# Designing a minibinder against a Hypocreales Fido domain

The target was a Fido domain-containing protein from the fungal order Hypocreales, and the sequence used may represent a single domain of it. The starting design was a helical minibinder of 70 residues.

Target sequence: MSASVFRFLTTKQVKRLYDAHIARVQPTQPTYLESATYSPQQHKRYGEQDLFRLAGVLAQKIILNHAYQDGNKRISLLAADIFLKINGYQLQSELFYSRRPRPAATERPRRCCNDPVGR

Starting binder: DRERVLRKIRELREEIRSLKKSAESEEEKERVKRFRRYLTFISAISNVLDVEDIERMLQQLINAIERYLQ

In silico complex, binder last:
Amino acid sequence: MSASVFRFLTTKQVKRLYDAHIARVQPTQPTYLESATYSPQQHKRYGEQDLFRLAGVLAQKIILNHAYQDGNKRISLLAADIFLKINGYQLQSELFYSRRPRPAATERPRRCCNDPVGR
Amino acid sequence: DRERVLRKIRELREEIRSLKKSAESEEEKERVKRFRRYLTFISAISNVLDVEDIERMLQQLINAIERYLQ
């Protein structure tokens, strides 16, 4: 497969994420949401190959374009996370490696690790 | 303060480059790639989130690097 093939979220998918996780309202600026949602594809077209930078572009543009009256930070981070997931990565699992359960061979019942879990 | 955040991002970028040079096993190399990926994301959004949010994300990365070095 070509190294440049990524899956991108559609505006409809972002609106569904907002409705499911934040509130059942429409964006107050729907064309600004469309512009933000398309921006990672445009950056890829102009040479950006780093999936995590593209995820950052998506989150950045959702916040800057302010397409909803409220919840723009929350939807920006959720959309970036889902964008990474449909491409085979997870934003927060990139950090929380030490939370892996120990092998059963060590094993007595114990509380799982007490390190912080992030998103 | 935005300047403090940007300075910390630069410092972590340099630390991660150093870790890349020191990584020997494939597992170590993969963990260092994960640190770089997260920092790339933080850097891309560093100008649109509150300093406190960015600092919290940077602290999560710092903690993960410290666990790697133990």

The site combined a largely hydrophobic surface, including target Phe52, Gly56, Ile63, Leu77, Leu91 and Leu95, with polar residues such as Asp50, Arg53, Gln60, Lys73 and Glu94. The binder approached it mainly through its second helix and the following loop.

All structures and binding outcomes here were computed, and none was measured. Each variant was built on, and compared with, the best design so far, called the template.

## 1. Position 37

Mutating binder arginine 37 to phenylalanine made the design underperform in silico. The arginine had rested against target Phe52 and formed a salt bridge with Glu94. A phenyl ring could not supply that charge, but the variant could not be placed reliably, so the cause remained uncertain.

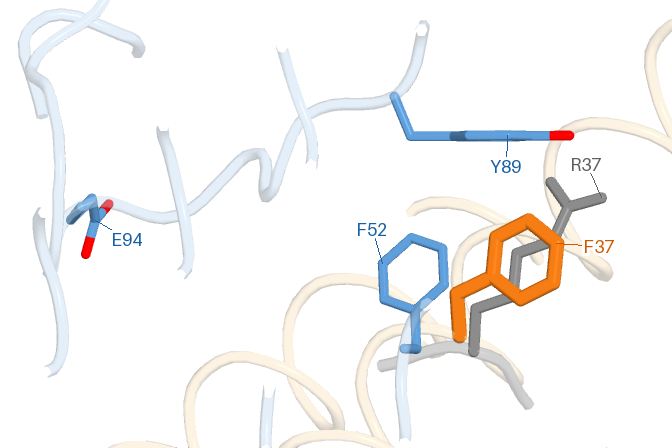
Arginine 37 to phenylalanine near target Phe52, Tyr89 and Glu94, with the old side chain gray, the new one orange and target residues blue. The close-ups each come from a single predicted structure, whose polar contacts are dashed; the text goes by what most predictions agree on, which may be fewer bonds.

## 2. Position 44

With binder alanine 44 changed to valine, computed binding went up. Alanine had touched target Gly56 and made a backbone hydrogen bond to Gln60. In a shifted pose, valine kept both and also reached Arg53 and Val57. Glycine leaves a hollow on a helix surface, which the small branched side chain probably filled better. This variant became the template.

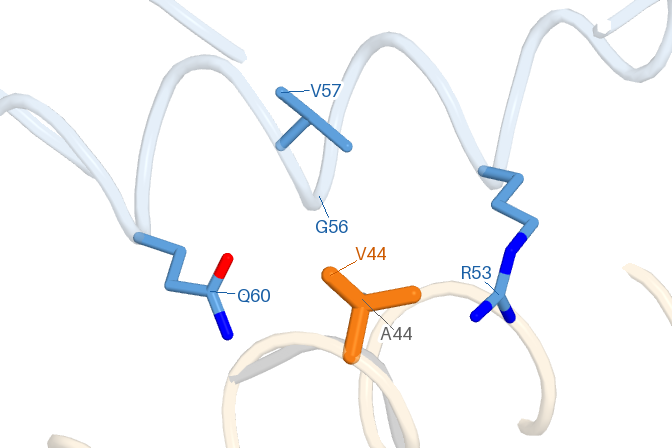
Alanine 44 to valine beside target Arg53, Gly56, Val57 and Gln60, with the old binder overlaid on the new pose.

## 3. Position 38

Binder tyrosine 38 was mutated to leucine, and the modelled interface improved greatly. Both side chains lay against target Leu91 and Leu95, but the pose moved and binder Met57 gained contact with target Leu77. The compact aliphatic residue may have let the binder settle more closely. Leu38 joined Val44 in the template.

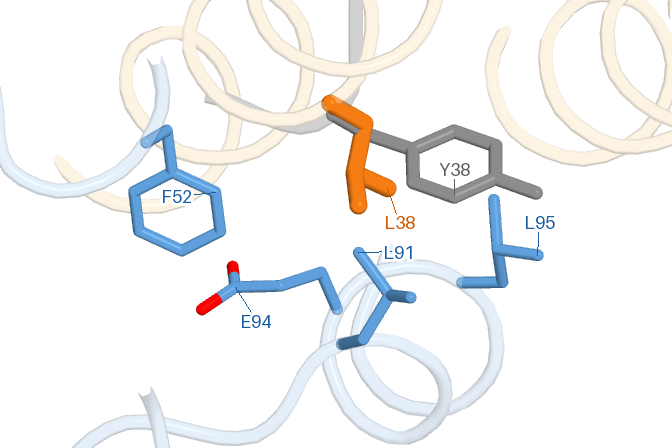
Tyrosine 38 to leucine near target Phe52, Leu91, Glu94 and Leu95.

## 4. Positions 35, 42 and 44

Changing binder phenylalanine 35 to methionine, isoleucine 42 to threonine and valine 44 to alanine sent computed binding sharply down. Residues 35 and 42 had no consistent target contact before or after. Alanine lost valine's contacts with target Val57 and Gln60, and the shifted binder's Met57 left target Leu77. This agreed with variant 2, although the other mutations may have contributed.

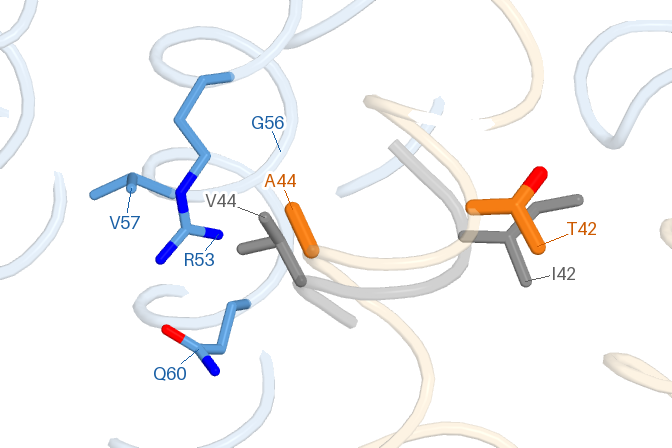
Valine 44 to alanine and isoleucine 42 to threonine, with target Arg53, Gly56, Val57 and Gln60.

## 5. Position 40

Mutating binder threonine 40 to asparagine left computed binding about level. Threonine had leaned on target Phe52 and Arg53, whereas asparagine hydrogen-bonded to Asp50 and Arg53. As the pose adjusted, binder Phe41 reached target Phe52, but binder Arg36 lost its salt bridge to target Asp50 and binder Arg13 approached the like-charged target Arg53. Gains and losses apparently cancelled, and the template stayed.

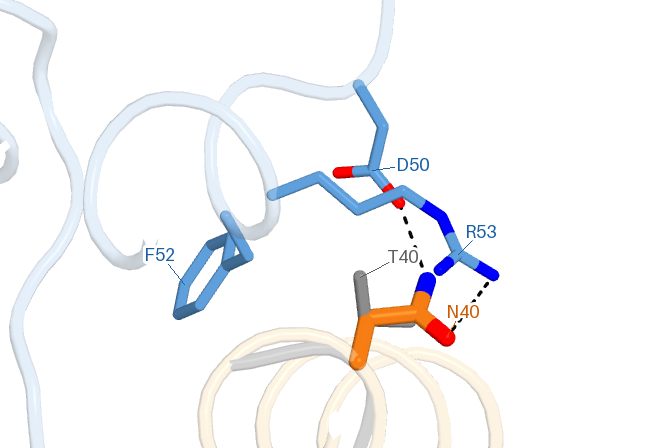
Threonine 40 to asparagine near target Asp50, Phe52 and Arg53, with the old binder superimposed on the new pose.

## 6. Positions 27, 36 and 44

A variant taking binder glutamate 27 to histidine, arginine 36 to methionine and valine 44 to tryptophan underperformed badly in silico. No dependable binding arrangement emerged. Glu27 had made no regular target contact, Arg36 had paired with target Asp50, and Val44 had sat over target Gly56. Crowding by tryptophan was plausible but was not tested alone.

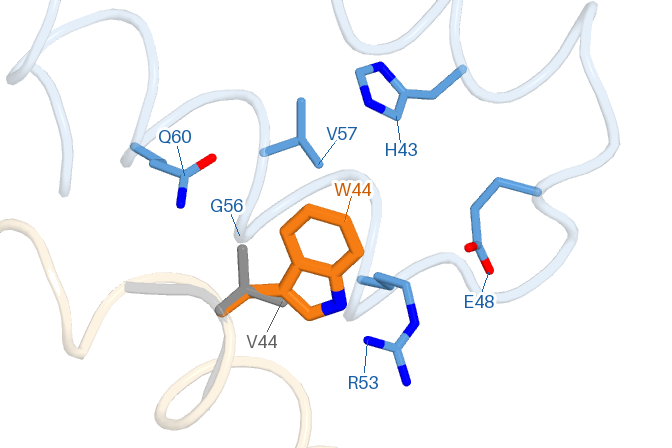
Valine 44 to tryptophan, overlaid on the earlier design's pose, near target Arg53, Gly56, Val57 and Gln60.

## 7. Positions 35, 37 and 38

When binder phenylalanine 35 went to methionine, arginine 37 to asparagine and leucine 38 to arginine, the modelled interface deteriorated severely. Residue 35 still had no steady partner, and residue 37 kept target Phe52 but lost Tyr89. Arg38 met target Gln92 instead of Leu91 and Leu95, while binder Arg34 lost a salt bridge to target Glu94. Placing a charge at the leucine patch was a likely, though unisolated, cause.

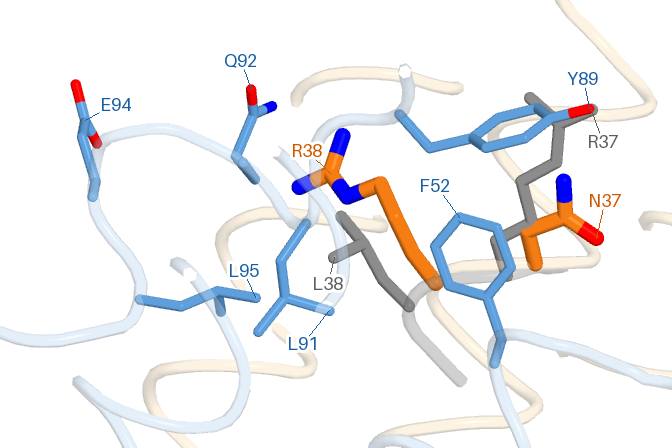
Leucine 38 to arginine and arginine 37 to asparagine, with target Phe52, Tyr89, Leu91, Gln92 and Leu95.

## 8. Position 40

Computed binding fell steeply on mutating binder threonine 40 to tyrosine. The ring lay against target Asp50 and Arg53, giving up threonine's contact with Phe52, and binder Arg36 no longer paired with target Asp50. Asparagine had lost the same bridge at no net cost, so tyrosine's bulk and lack of compensating hydrogen bonds seemed the likelier problem.

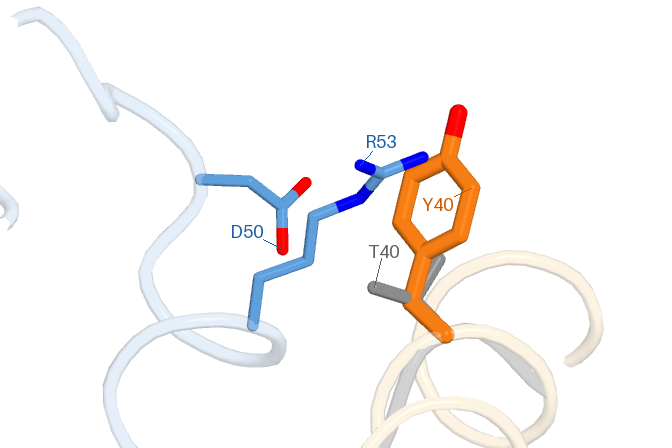
Threonine 40 to tyrosine beside target Asp50 and Arg53, with the old binder overlaid on the new pose.

## 9. Position 35

The mutation of binder phenylalanine 35 to leucine underperformed the template in silico. Neither residue touched the target consistently, so the contacts did not explain the result. The ring may have supported the binder's own fold.

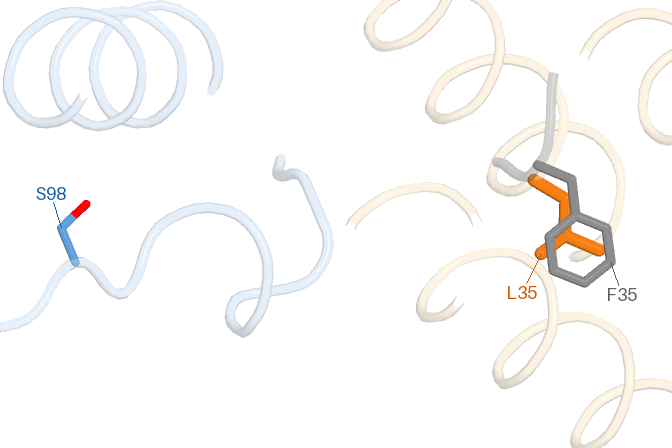
Phenylalanine 35 to leucine, shown with target Ser98.

## 10. Position 38

Binder leucine 38 was changed to glutamine, and computed binding dropped a long way. Like arginine before it, glutamine left target Leu91 and Leu95 for Gln92, the pose shifted, and binder Arg34 parted from target Glu94. Since glutamine is close to leucine in size, this single mutation suggested that the patch needed hydrophobic character.

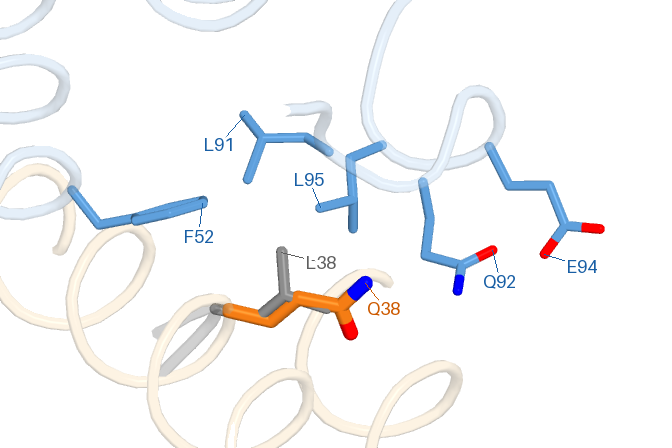
Leucine 38 to glutamine near target Leu91, Gln92, Glu94 and Leu95.

## 11. Position 37

After binder arginine 37 was mutated to leucine, the modelled interface deteriorated markedly. Leucine retained target Phe52 but not Tyr89. The pose moved, separating binder Arg34 from target Glu94 and binder Val44 from target Val57. Together with variant 1, this suggested that a hydrophobic residue suited the position poorly, despite the neighboring aromatic rings.

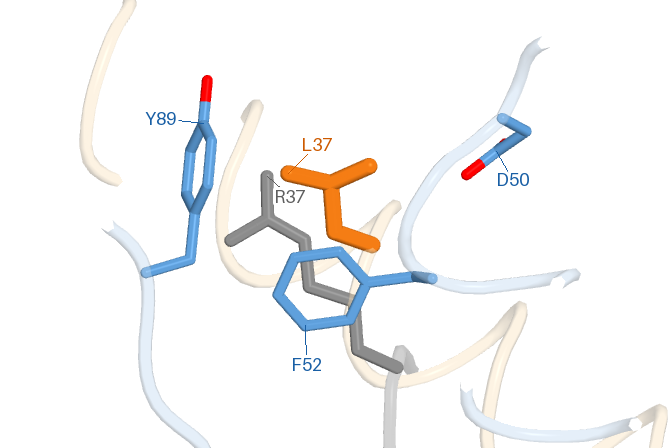
Arginine 37 to leucine near target Asp50, Phe52 and Tyr89.

## 12. Positions 37, 40 and 60

Combining binder arginine 37 to asparagine, threonine 40 to asparagine and glutamine 60 to lysine raised computed binding. Asn37 held target Phe52 without Tyr89, and Asn40 hydrogen-bonded to target Asp50 and Arg53. On the third helix, Lys60 kept glutamine's contact with target Leu95 and added a hydrogen bond to the Glu94 backbone, a good match for an amine donor.

In the new pose, binder Phe41 reached target Phe52 and binder Arg13 neared target Arg53. Binder Arg34 lost its bridge to target Glu94, which was evidently dispensable here. Asn40 alone had been neutral and the other two were never tried singly, so credit could not be assigned. All three entered the template.

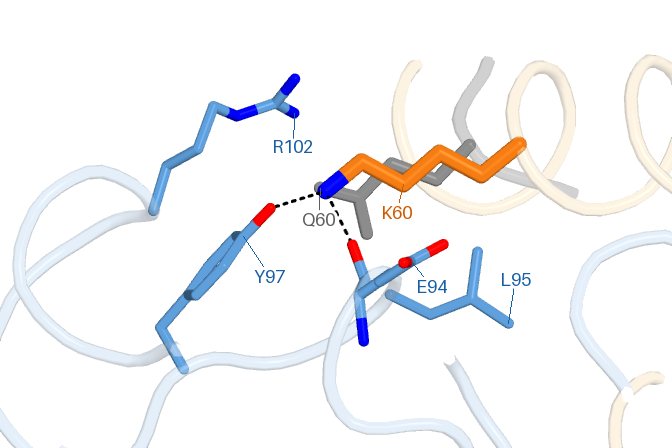
Glutamine 60 to lysine near target Glu94, Leu95, Tyr97 and Arg102.

## 13. Positions 34, 35 and 47

Mutating binder arginine 34 to lysine, phenylalanine 35 to leucine and asparagine 47 to leucine brought a large fall in computed binding. Residue 34 lost a glancing contact with target Gln92, and residue 35 remained without a partner. Leu47 only grazed target Gln60, unable to make asparagine's hydrogen bond. Binder Ile45 moved from target Gly56 to Ala59, and binder Val44 and Leu49 lost target Gln60 and Ile63, respectively. The missing bond may have loosened this region, but Leu35 had also been unfavorable alone.

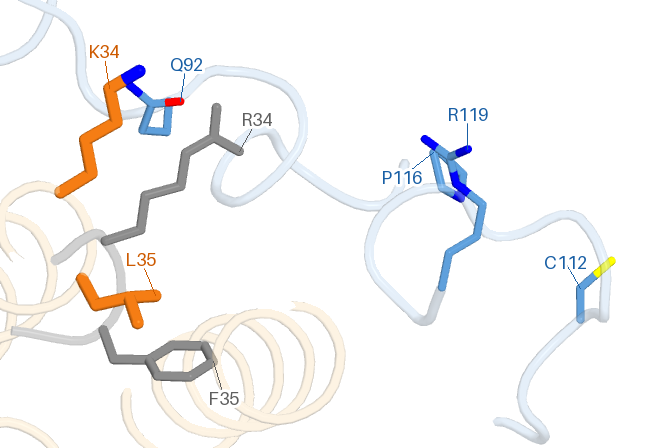
Arginine 34 to lysine and phenylalanine 35 to leucine, with target Gln92, Cys112, Pro116 and Arg119.

## 14. Position 64

With binder alanine 64 mutated to tryptophan, the modelled interface neither improved nor deteriorated appreciably. The indole reached target Gln92, where alanine had made no lasting contact. Touching a polar residue at the rim apparently added little, and the template was retained.

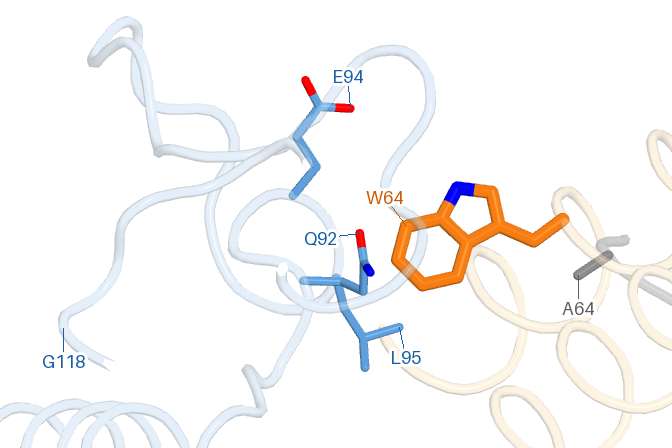
Alanine 64 to tryptophan near target Gln92, Glu94 and Leu95.

## 15. Positions 31, 38 and 40

Binder arginine 31 to glutamate, leucine 38 to tyrosine and asparagine 40 to tyrosine together underperformed by a wide margin in silico. Residue 31 had no stable target contact in either form. Tyr38 kept target Leu91 but exchanged Gln92 and Leu95 for Phe96. Tyr40 met target Asp50 and Arg53 without hydrogen bonds, and binder Phe41 lost target Phe52 as the pose shifted. Each tyrosine had fared poorly against a smaller residue in single comparisons, so both probably contributed.

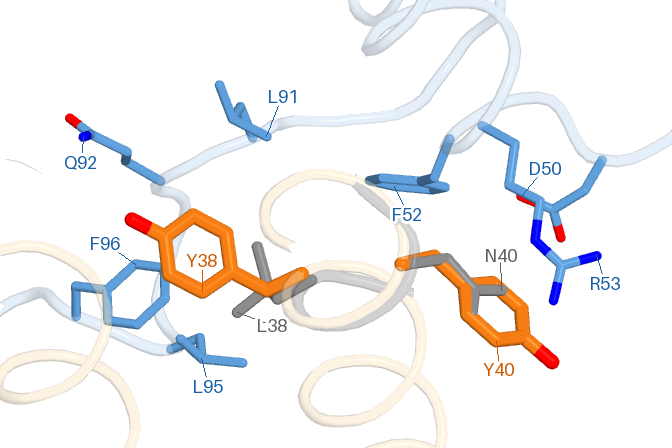
Leucine 38 to tyrosine and asparagine 40 to tyrosine, with target Asp50, Arg53, Leu91, Leu95 and Phe96.

## 16. Positions 34, 64 and 67

Computed binding was essentially unchanged by mutating binder arginine 34 to glutamine, alanine 64 to glycine and arginine 67 to lysine. Gln34 met target Phe96, Gly64 brushed it, and Lys67 reached target Tyr97. Binder Arg31 and Phe35 also gained contacts as the pose moved, but binder Leu38, Met57 and Lys60 lost target Leu95, Phe96 and Glu94, respectively. Contacts along this loop seemed merely redistributed, and the template stood.

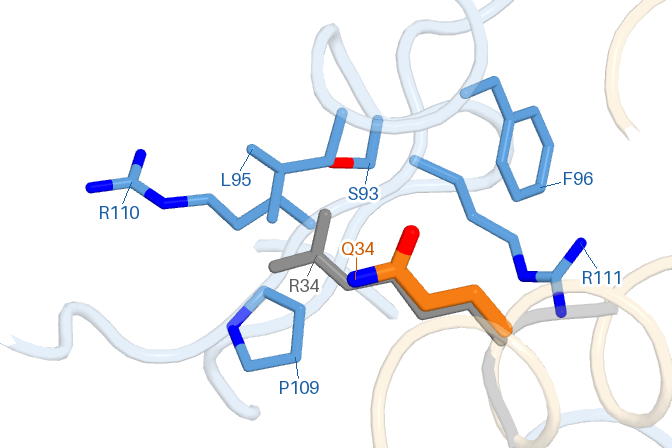
Arginine 34 to glutamine near target Ser93, Leu95 and Phe96, with the old binder superimposed on the new pose.

## 17. Positions 13, 34 and 48

Changing binder arginine 13 to tryptophan, arginine 34 to isoleucine and valine 48 to isoleucine made the modelled interface deteriorate strongly. Trp13 removed the like-charge pairing with target Arg53, but neither it nor Ile34 found a steady partner. Ile48 kept valine's contacts with target Gln60, Ile63 and Leu64, while binder Phe41 lost target Ala59. These modest changes did not account for so large a decline.

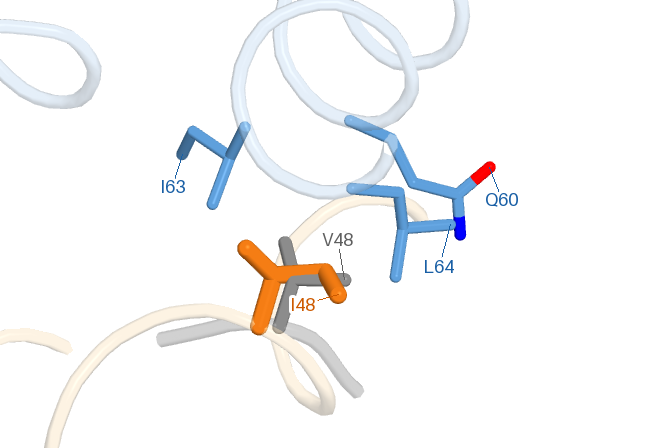
Valine 48 to isoleucine beside target Gln60, Ile63 and Leu64.

## 18. Positions 34, 41 and 49

Computed binding went down with binder arginine 34 mutated to methionine, phenylalanine 41 to methionine and leucine 49 to phenylalanine. Phe41 had filled a pocket lined by target Phe52, Ala55, Gly56, Ala59, Leu77, Ala80, Leu91 and Phe96, of which Met41 reached only Phe52 and Leu91. Met34 gained target Phe52, Phe49 added target Leu77, and binder Asp50 paired with target Lys73. These gains probably failed to offset the underfilled pocket, although no mutation was isolated.

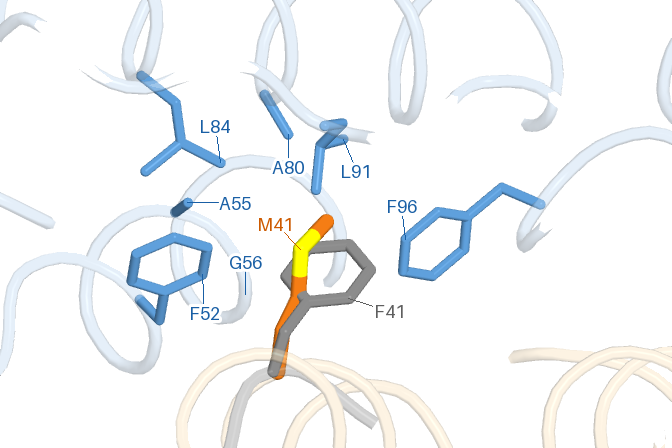
Phenylalanine 41 to methionine among target Phe52, Ala55, Gly56, Ala80, Leu91 and Phe96.

## 19. Position 67

Mutating binder arginine 67 to glutamate performed on a par with the template in silico. Neither side chain engaged the target persistently, which probably explained why charge reversal mattered so little. The mutation was not kept.

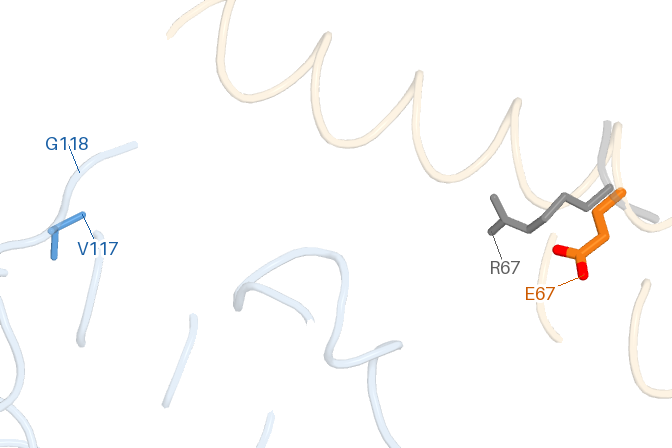
Arginine 67 to glutamate, shown with target Val117 and Gly118.

## The final design

Variant 12 was the best overall, with a confidently modelled interface and far better computed binding than the start. It carried alanine 44 to valine, tyrosine 38 to leucine, arginine 37 to asparagine, threonine 40 to asparagine and glutamine 60 to lysine.

Final binder: DRERVLRKIRELREEIRSLKKSAESEEEKERVKRFRNLLNFISVISNVLDVEDIERMLQKLINAIERYLQ

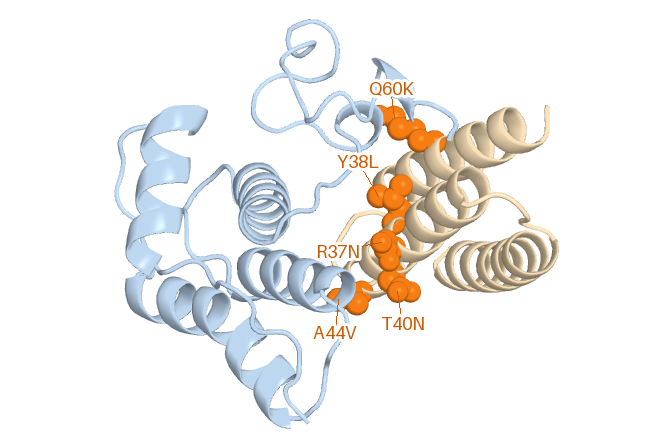
The final complex, with the target pale blue, the binder pale orange and side chains that differ from the start as orange spheres.

## What this target wants from a binder

The predictions favored a closely fitted hydrophobic center. The clearest preferences were binder Leu38 against target Leu91 and Leu95, and binder Val44 over target Gly56. Binder Phe41 occupied the main pocket, with Val48 and Leu49 covering target Ile63 and Met57 reaching target Leu77, though none of these was tested singly.

Around that center, the favored design used polar side chains: binder Asn37 beside target Phe52, Asn40 at target Asp50 and Arg53, Asn47 at target Gln60, Asp53 at target Lys73, and Lys60 at the target Glu94 backbone. Asn37, Asn40 and Lys60 were supported as a set.

The predictions argued against hydrophobic replacements at binder position 37, polar residues or tyrosine at 38, tyrosine at 40, and replacing Phe35 with leucine. Less certainly, they disfavored tryptophan at 44, methionine at 41 and leucine at 47. The changes tried at 64 and 67 brought no computed benefit.